# Fitting a minibinder to Immunity protein 22

This site on Immunity protein 22, from Oceanospirillales, poses a mixed chemical problem. An exposed strand edge lies among acidic and aromatic side chains, so a binder must cover nonpolar surface while compensating the polar groups it takes out of water. All structures and binding effects described here are predictions, not measurements.

Target sequence: MNFEKEGIVSVWYSTADYASIPDSYFEEDEQGLDQWAKNYQIISYDPENMETNGCETGCAPTKDIIGPCSWSGSYGEAVIKKIEKIGDKKISWLILLFDFEYRAKKTHIFQDEYVNFVGCFPFDIDANQLD

Starting binder, 66 residues: EIEKLRRRAKNVKLLKQTVLTDDDIKIRSIFLDLDSGKLIEYIQIITKDGPIFFNEKYVPLEALNQ

The predicted pose of the binder on its target:
Amino acid sequence: MNFEKEGIVSVWYSTADYASIPDSYFEEDEQGLDQWAKNYQIISYDPENMETNGCETGCAPTKDIIGPCSWSGSYGEAVIKKIEKIGDKKISWLILLFDFEYRAKKTHIFQDEYVNFVGCFPFDIDANQLD
Amino acid sequence: EIEKLRRRAKNVKLLKQTVLTDDDIKIRSIFLDLDSGKLIEYIQIITKDGPIFFNEKYVPLEALNQ
């Protein structure tokens, strides 16, 4: 299924300690897909559109994790509010996939062992970082 | 001190590393992804008493020039 969508960022986050996640979770197959992609039924994405940010150990307030991310002034507050609605005020790390609209209503997959899907958000490449 | 990435860990080559020491220690590393030929920027910020932050993303070739 093709999830490419210009102007949309898909967001995942974790509260699991990054250093404690097994290396096998991040190992990529011959198609460049790791366990995260496989768990979410993502068969293709452009790795140049992926950004990850977080704490190597422990958690920090969501704003401290998302604020330094690219263009986060245009989507960061919406992401923070949605994560709080899910139940978390502190996170360990997140995945941003720009120009990508993950269709959770079709896959019915919202979480795996380590990572939770937040939602899809419009973003603006002219935006400064959230602050 | 980052010499490999957790993502793509087995097939990268460190090309450039810059350390900036202010209040925090910022380590900026540029890796070559040997599978794709593209560049990955990894930034680590070591805070005094707090967590170690990281950021990882692909960057254009111009990133080698800072």

Each mutant is made from the best design so far and compared with it. Target residues are labelled as such; all others belong to the binder.

## 1. K57→L and Y58→V

On strand 4, K57 touches target E51 and hydrogen-bonds to target S70, while Y58 rests against target P47 and E48. How do aliphatic replacements fare?

Result: The pair is predicted to be strongly deleterious. Contacts with target E51 and E48 survive, but those with target S70 and P47 disappear, and either loss could contribute.

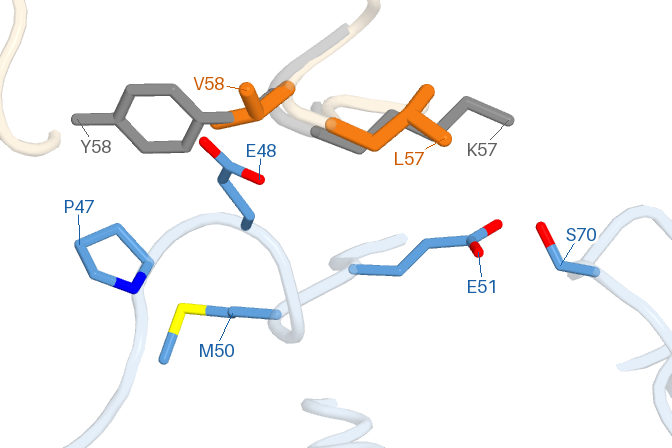
K57→L and Y58→V near target P47, E48, E51 and S70, with old side chains gray, new ones orange and target residues blue. In every panel, a dashed line is a polar contact in that particular model; the description keeps to bonds found in a majority of the models.

## 2. K57→F

Can phenylalanine replace the lysine beside target E51 and S70?

Result: This substitution is predicted to be severely damaging. F57 still touches target E51 but cannot bond to target S70, and N55 loses its hydrogen bond to target N53. The lysine's polar tip probably matters here.

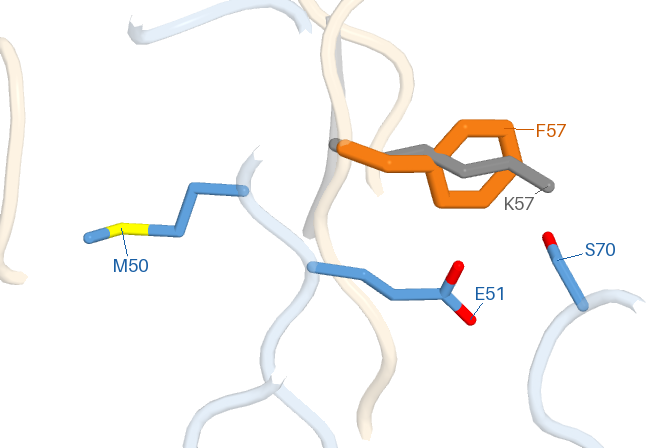
K57→F beside target M50, E51 and S70.

## 3. L5→P and E56→V

Loop residue L5 has no steady target contact, and binder E56, on strand 4, pairs its backbone with target T52. What follows from changing both?

Result: The mutant is predicted to be beneficial, and both substitutions are kept. P5 makes no steady contact and V56 retains the pairing, while R8 gains hydrogen bonds to target E28, G32 and Y45. Proline may stiffen the loop, or valine may favor the strand while removing negative charge.

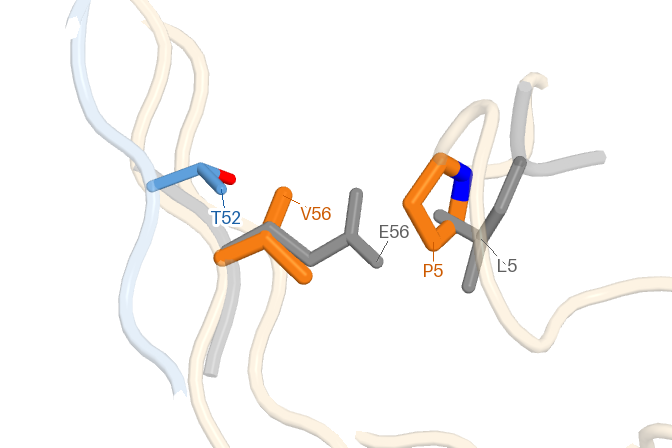
E56→V and L5→P, with target T52.

## 4. F54→I

On strand 4, F54 nestles against target Y18, W93 and the stretch from T52 to E56. Is a smaller hydrophobic side chain enough?

Result: Isoleucine is predicted to be highly deleterious. It keeps only the backbone bond to target G54 and contact with target E56, and R6 loses its polar contacts. A broad ring seems necessary to fill this space.

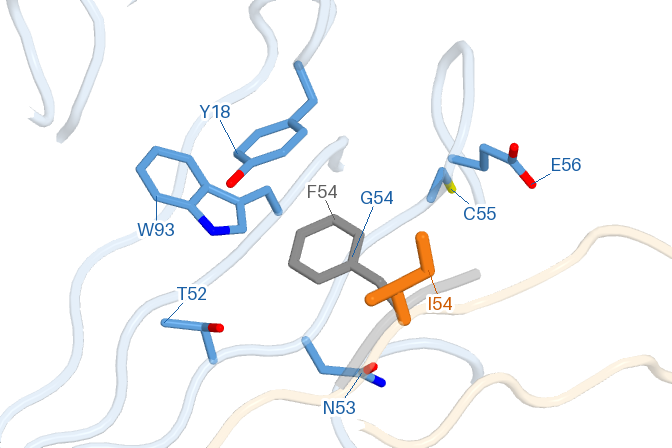
F54→I among target Y18, G54, E56 and W93.

## 5. R8→M

Loop residue R8 forms a salt bridge with target E28, touches target P47 and hydrogen-bonds to target G32 and Y45. What does methionine do here?

Result: The change is predicted to be damaging. M8 only grazes target E28, and F54 loses contact with target W93. Length apparently cannot replace arginine's charge and hydrogen-bond donors.

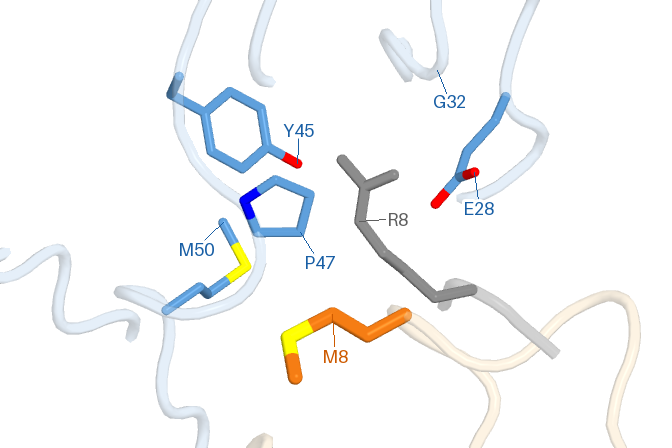
R8→M near target E28, G32, Y45 and P47.

## 6. R8→E and K57→L

R8 pairs with target E28, and K57 bonds to target S70. What if one charge is reversed and the other removed?

Result: Together they are predicted to be strongly deleterious. E8 merely brushes target E28 and P47, and L57 loses the bond to target S70. Both losses plausibly contribute, given mutants 2 and 5.

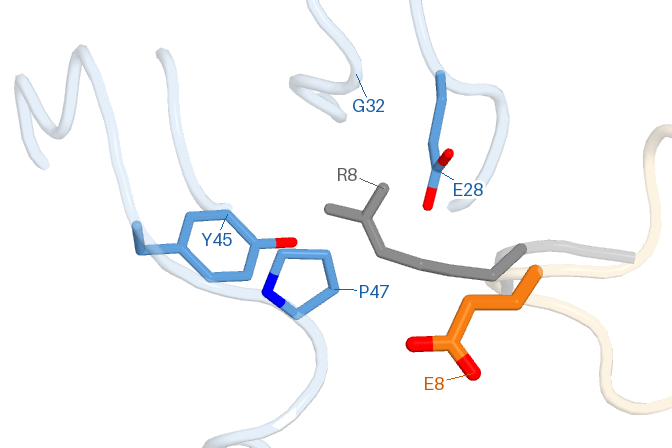
R8→E near target E28, G32, Y45 and P47.

## 7. P51→S

P51, on strand 4, lies against target C55. How does serine compare?

Result: Serine is predicted to be advantageous and is carried forward. It makes no steady target contact, and Y42 and N55 lose hydrogen bonds to target E56 and T52, respectively. The contacts do not explain the gain; removing proline may relax the strand.

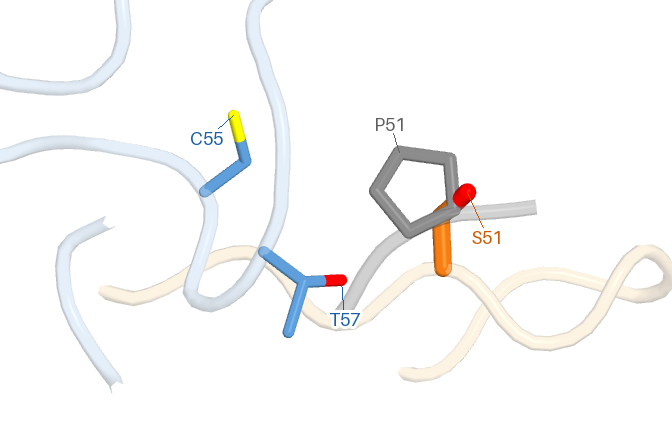
P51→S beside target C55 and T57.

## 8. K38→M and F54→W

K38, on strand 3, forms a salt bridge with target E48, while F54 contacts target Y18 and W93. What do methionine and a larger ring bring?

Result: The combination is predicted to be neutral and is not kept. M38 touches target E48 without the salt bridge, and W54 preserves most of phenylalanine's contacts. Tryptophan appears to fit, although opposing effects could cancel.

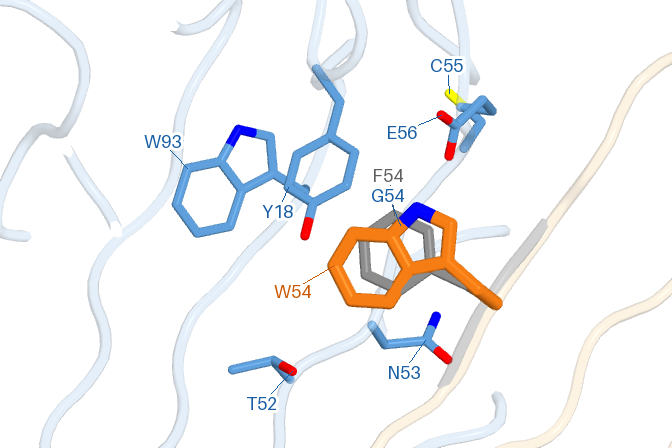
F54→W among target Y18, T52, G54 and W93.

## 9. R6→E and K10→A

In the loop, R6 pairs with target D23 and hydrogen-bonds to the backbone of target Y18 and I21; K10 skims target E28. What happens without these positive charges?

Result: This mutant is predicted to be severely damaging. Neither new residue holds a steady contact. R7 takes over R6's backbone partners but gives up its salt bridge to target D34, suggesting that one arginine cannot serve both sites.

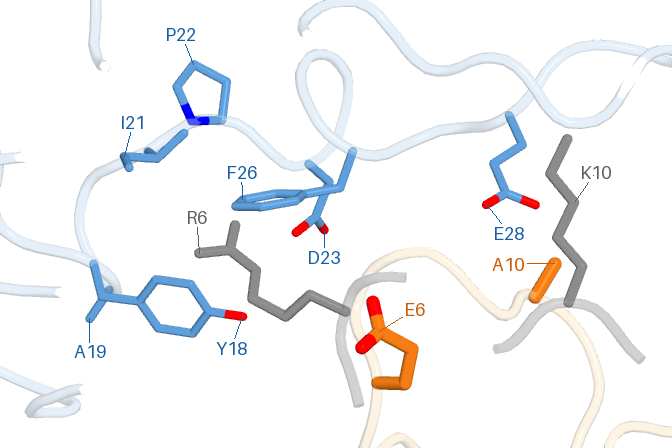
R6→E and K10→A near target Y18, I21, D23 and E28.

## 10. E3→Y and V56→E

Loop residue E3 sits near the like charge of target E56, and binder V56 pairs its backbone with target T52. How do tyrosine and a restored glutamate fare?

Result: The pair is predicted to be deleterious. Y3 finds no steady partner, and binder E56 keeps the pairing. R8 loses bonds to target E28 and Y45 gained in mutant 3, hinting that valine helps indirectly, though neither mutant isolates it.

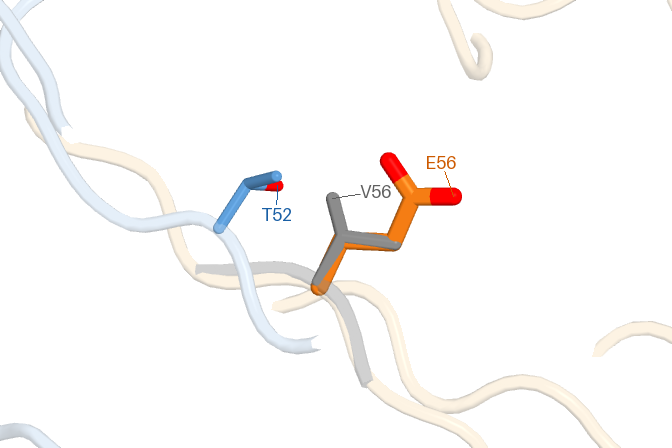
V56→E beside target T52.

## 11. R6→I and R7→D

Both arginines lean on target F26, with R6 bridging to target D23 and R7 to target D34. Can isoleucine and aspartate stand in?

Result: Their introduction is predicted to be highly damaging. Neither contacts the target steadily, and R8 loses part of its hold. The acidic surface probably needs positive partners and may repel aspartate.

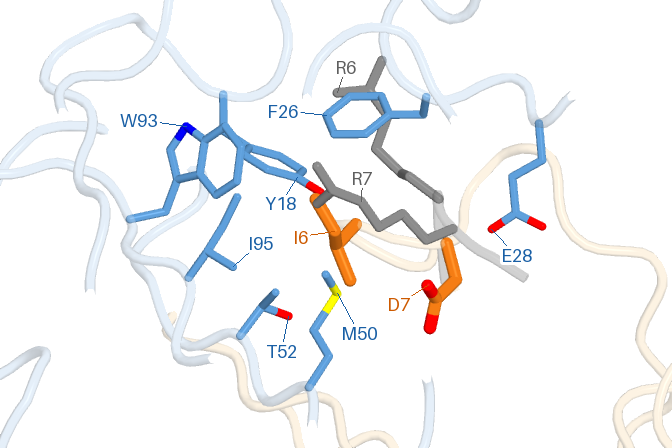
R6→I and R7→D near target Y18, F26 and M50.

## 12. Q44→R and S51→K

Q44, on strand 3, only just reaches target E56, and S51 has no steady partner. What does added positive charge do?

Result: The mutant is predicted to be beneficial, and both substitutions stay. R44 forms a salt bridge with target E56, K51 brushes target C55 and T57, and the I52 backbone gains a hydrogen bond to target T57. The salt bridge is a plausible cause but is not tested alone.

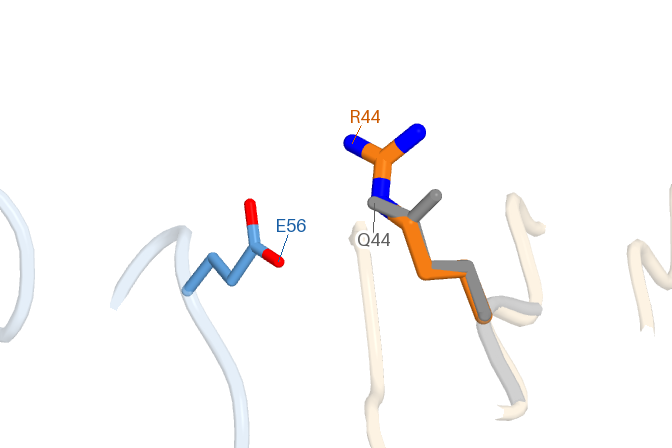
Q44→R beside target E56.

## 13. F54→H and N55→K

F54 contacts target Y18 and W93, while its strand neighbor N55 hydrogen-bonds to target E51 and N53. How do histidine and lysine compare?

Result: These substitutions are predicted to be strongly deleterious. H54 bonds to target E56 but loses target T52 and W93. K55 touches target N53 and P68 without asparagine's hydrogen bonds. Poorer packing and lost bonds may both contribute.

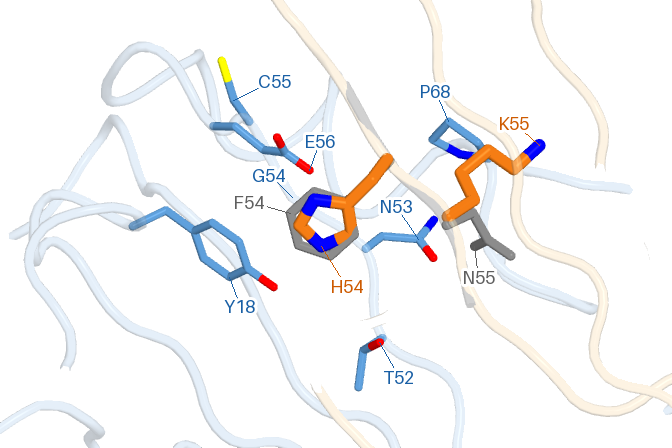
F54→H and N55→K near target Y18, N53, E56 and P68.

## 14. K51→R

K51 lightly touches target C55 and T57. Does arginine change anything?

Result: The swap is predicted to be tolerated, with no clear gain, so lysine stays. R51 makes the same glancing contacts, as might be expected at the rim of an interface.

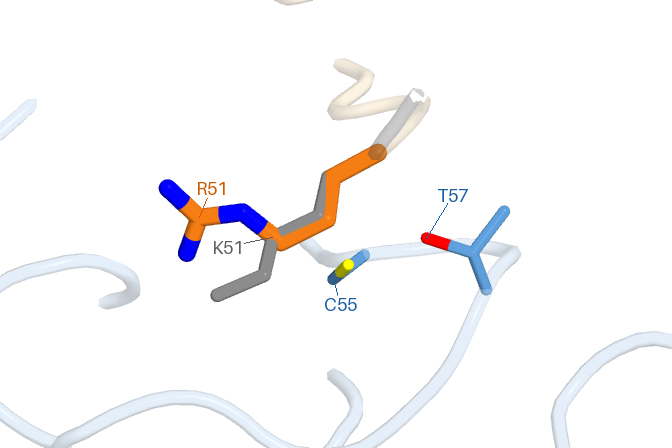
K51→R beside target C55 and T57.

## 15. R6→Y and F54→K

R6 pairs with target D23, and F54 lies against target Y18 and W93. What if the charged position becomes aromatic and the aromatic one charged?

Result: The exchange is predicted to be severely damaging. Y6 has no steady contact, and K54 forms a salt bridge with target E56 but abandons the aromatic neighbors. The new ion pair apparently cannot repay these losses.

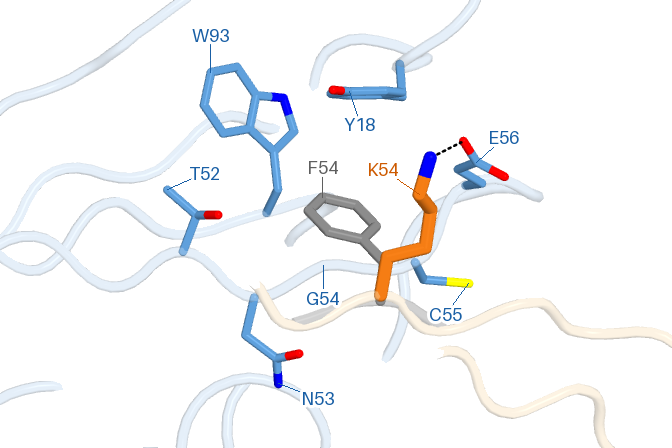
F54→K among target Y18, G54, E56 and W93.

## 16. R7→M and R44→H

R7 touches target F26 and M50 and pairs with target D34, while R44 pairs with target E56. Can methionine and histidine fill these roles?

Result: The mutant is predicted to be highly deleterious. M7 has no steady contact, and H44 offers target E56 a hydrogen bond in place of the salt bridge. R8 shifts to target D34 at the expense of several earlier contacts, so loop rearrangement may add to the cost.

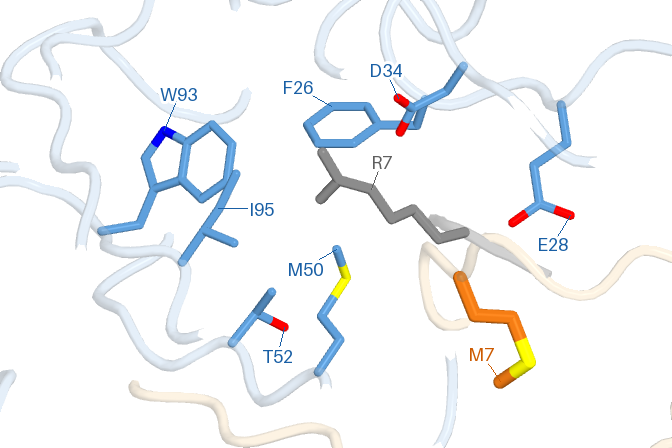
R7→M near target F26, D34 and M50.

## What this target wants from a binder

The best design overall is mutant 12, which carries L5→P, Q44→R, P51→K and E56→V. It is predicted to be strongly advantageous relative to the start, and its interface is modelled with confidence.

Final sequence: EIEKPRRRAKNVKLLKQTVLTDDDIKIRSIFLDLDSGKLIEYIRIITKDGKIFFNVKYVPLEALNQ

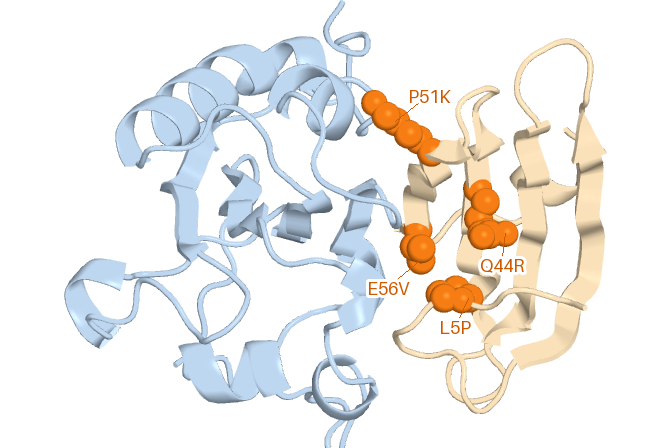
The final complex, with the target pale blue, the binder pale orange and side chains that differ from the start as orange spheres.

The predictions favor a strand whose backbone at positions 52, 54 and 56 pairs with target E56, G54 and T52. Position 54 prefers a large aromatic ring against target Y18 and W93, either phenylalanine or possibly tryptophan. Position 57 prefers lysine, which reaches target S70. N55, V56, Y58 and the neighboring strand's R44 also appear suitable, although they are only changed in paired substitutions.

The predictions also favor arginines at loop positions 6, 7 and 8, near target D23, D34 and E28, where they combine charge, hydrogen bonding and packing. They disfavor acidic or hydrophobic replacements for those arginines, smaller or charged side chains at 54, and hydrophobic ones at 57. Position 51 accepts several polar residues and is predicted to do better without proline.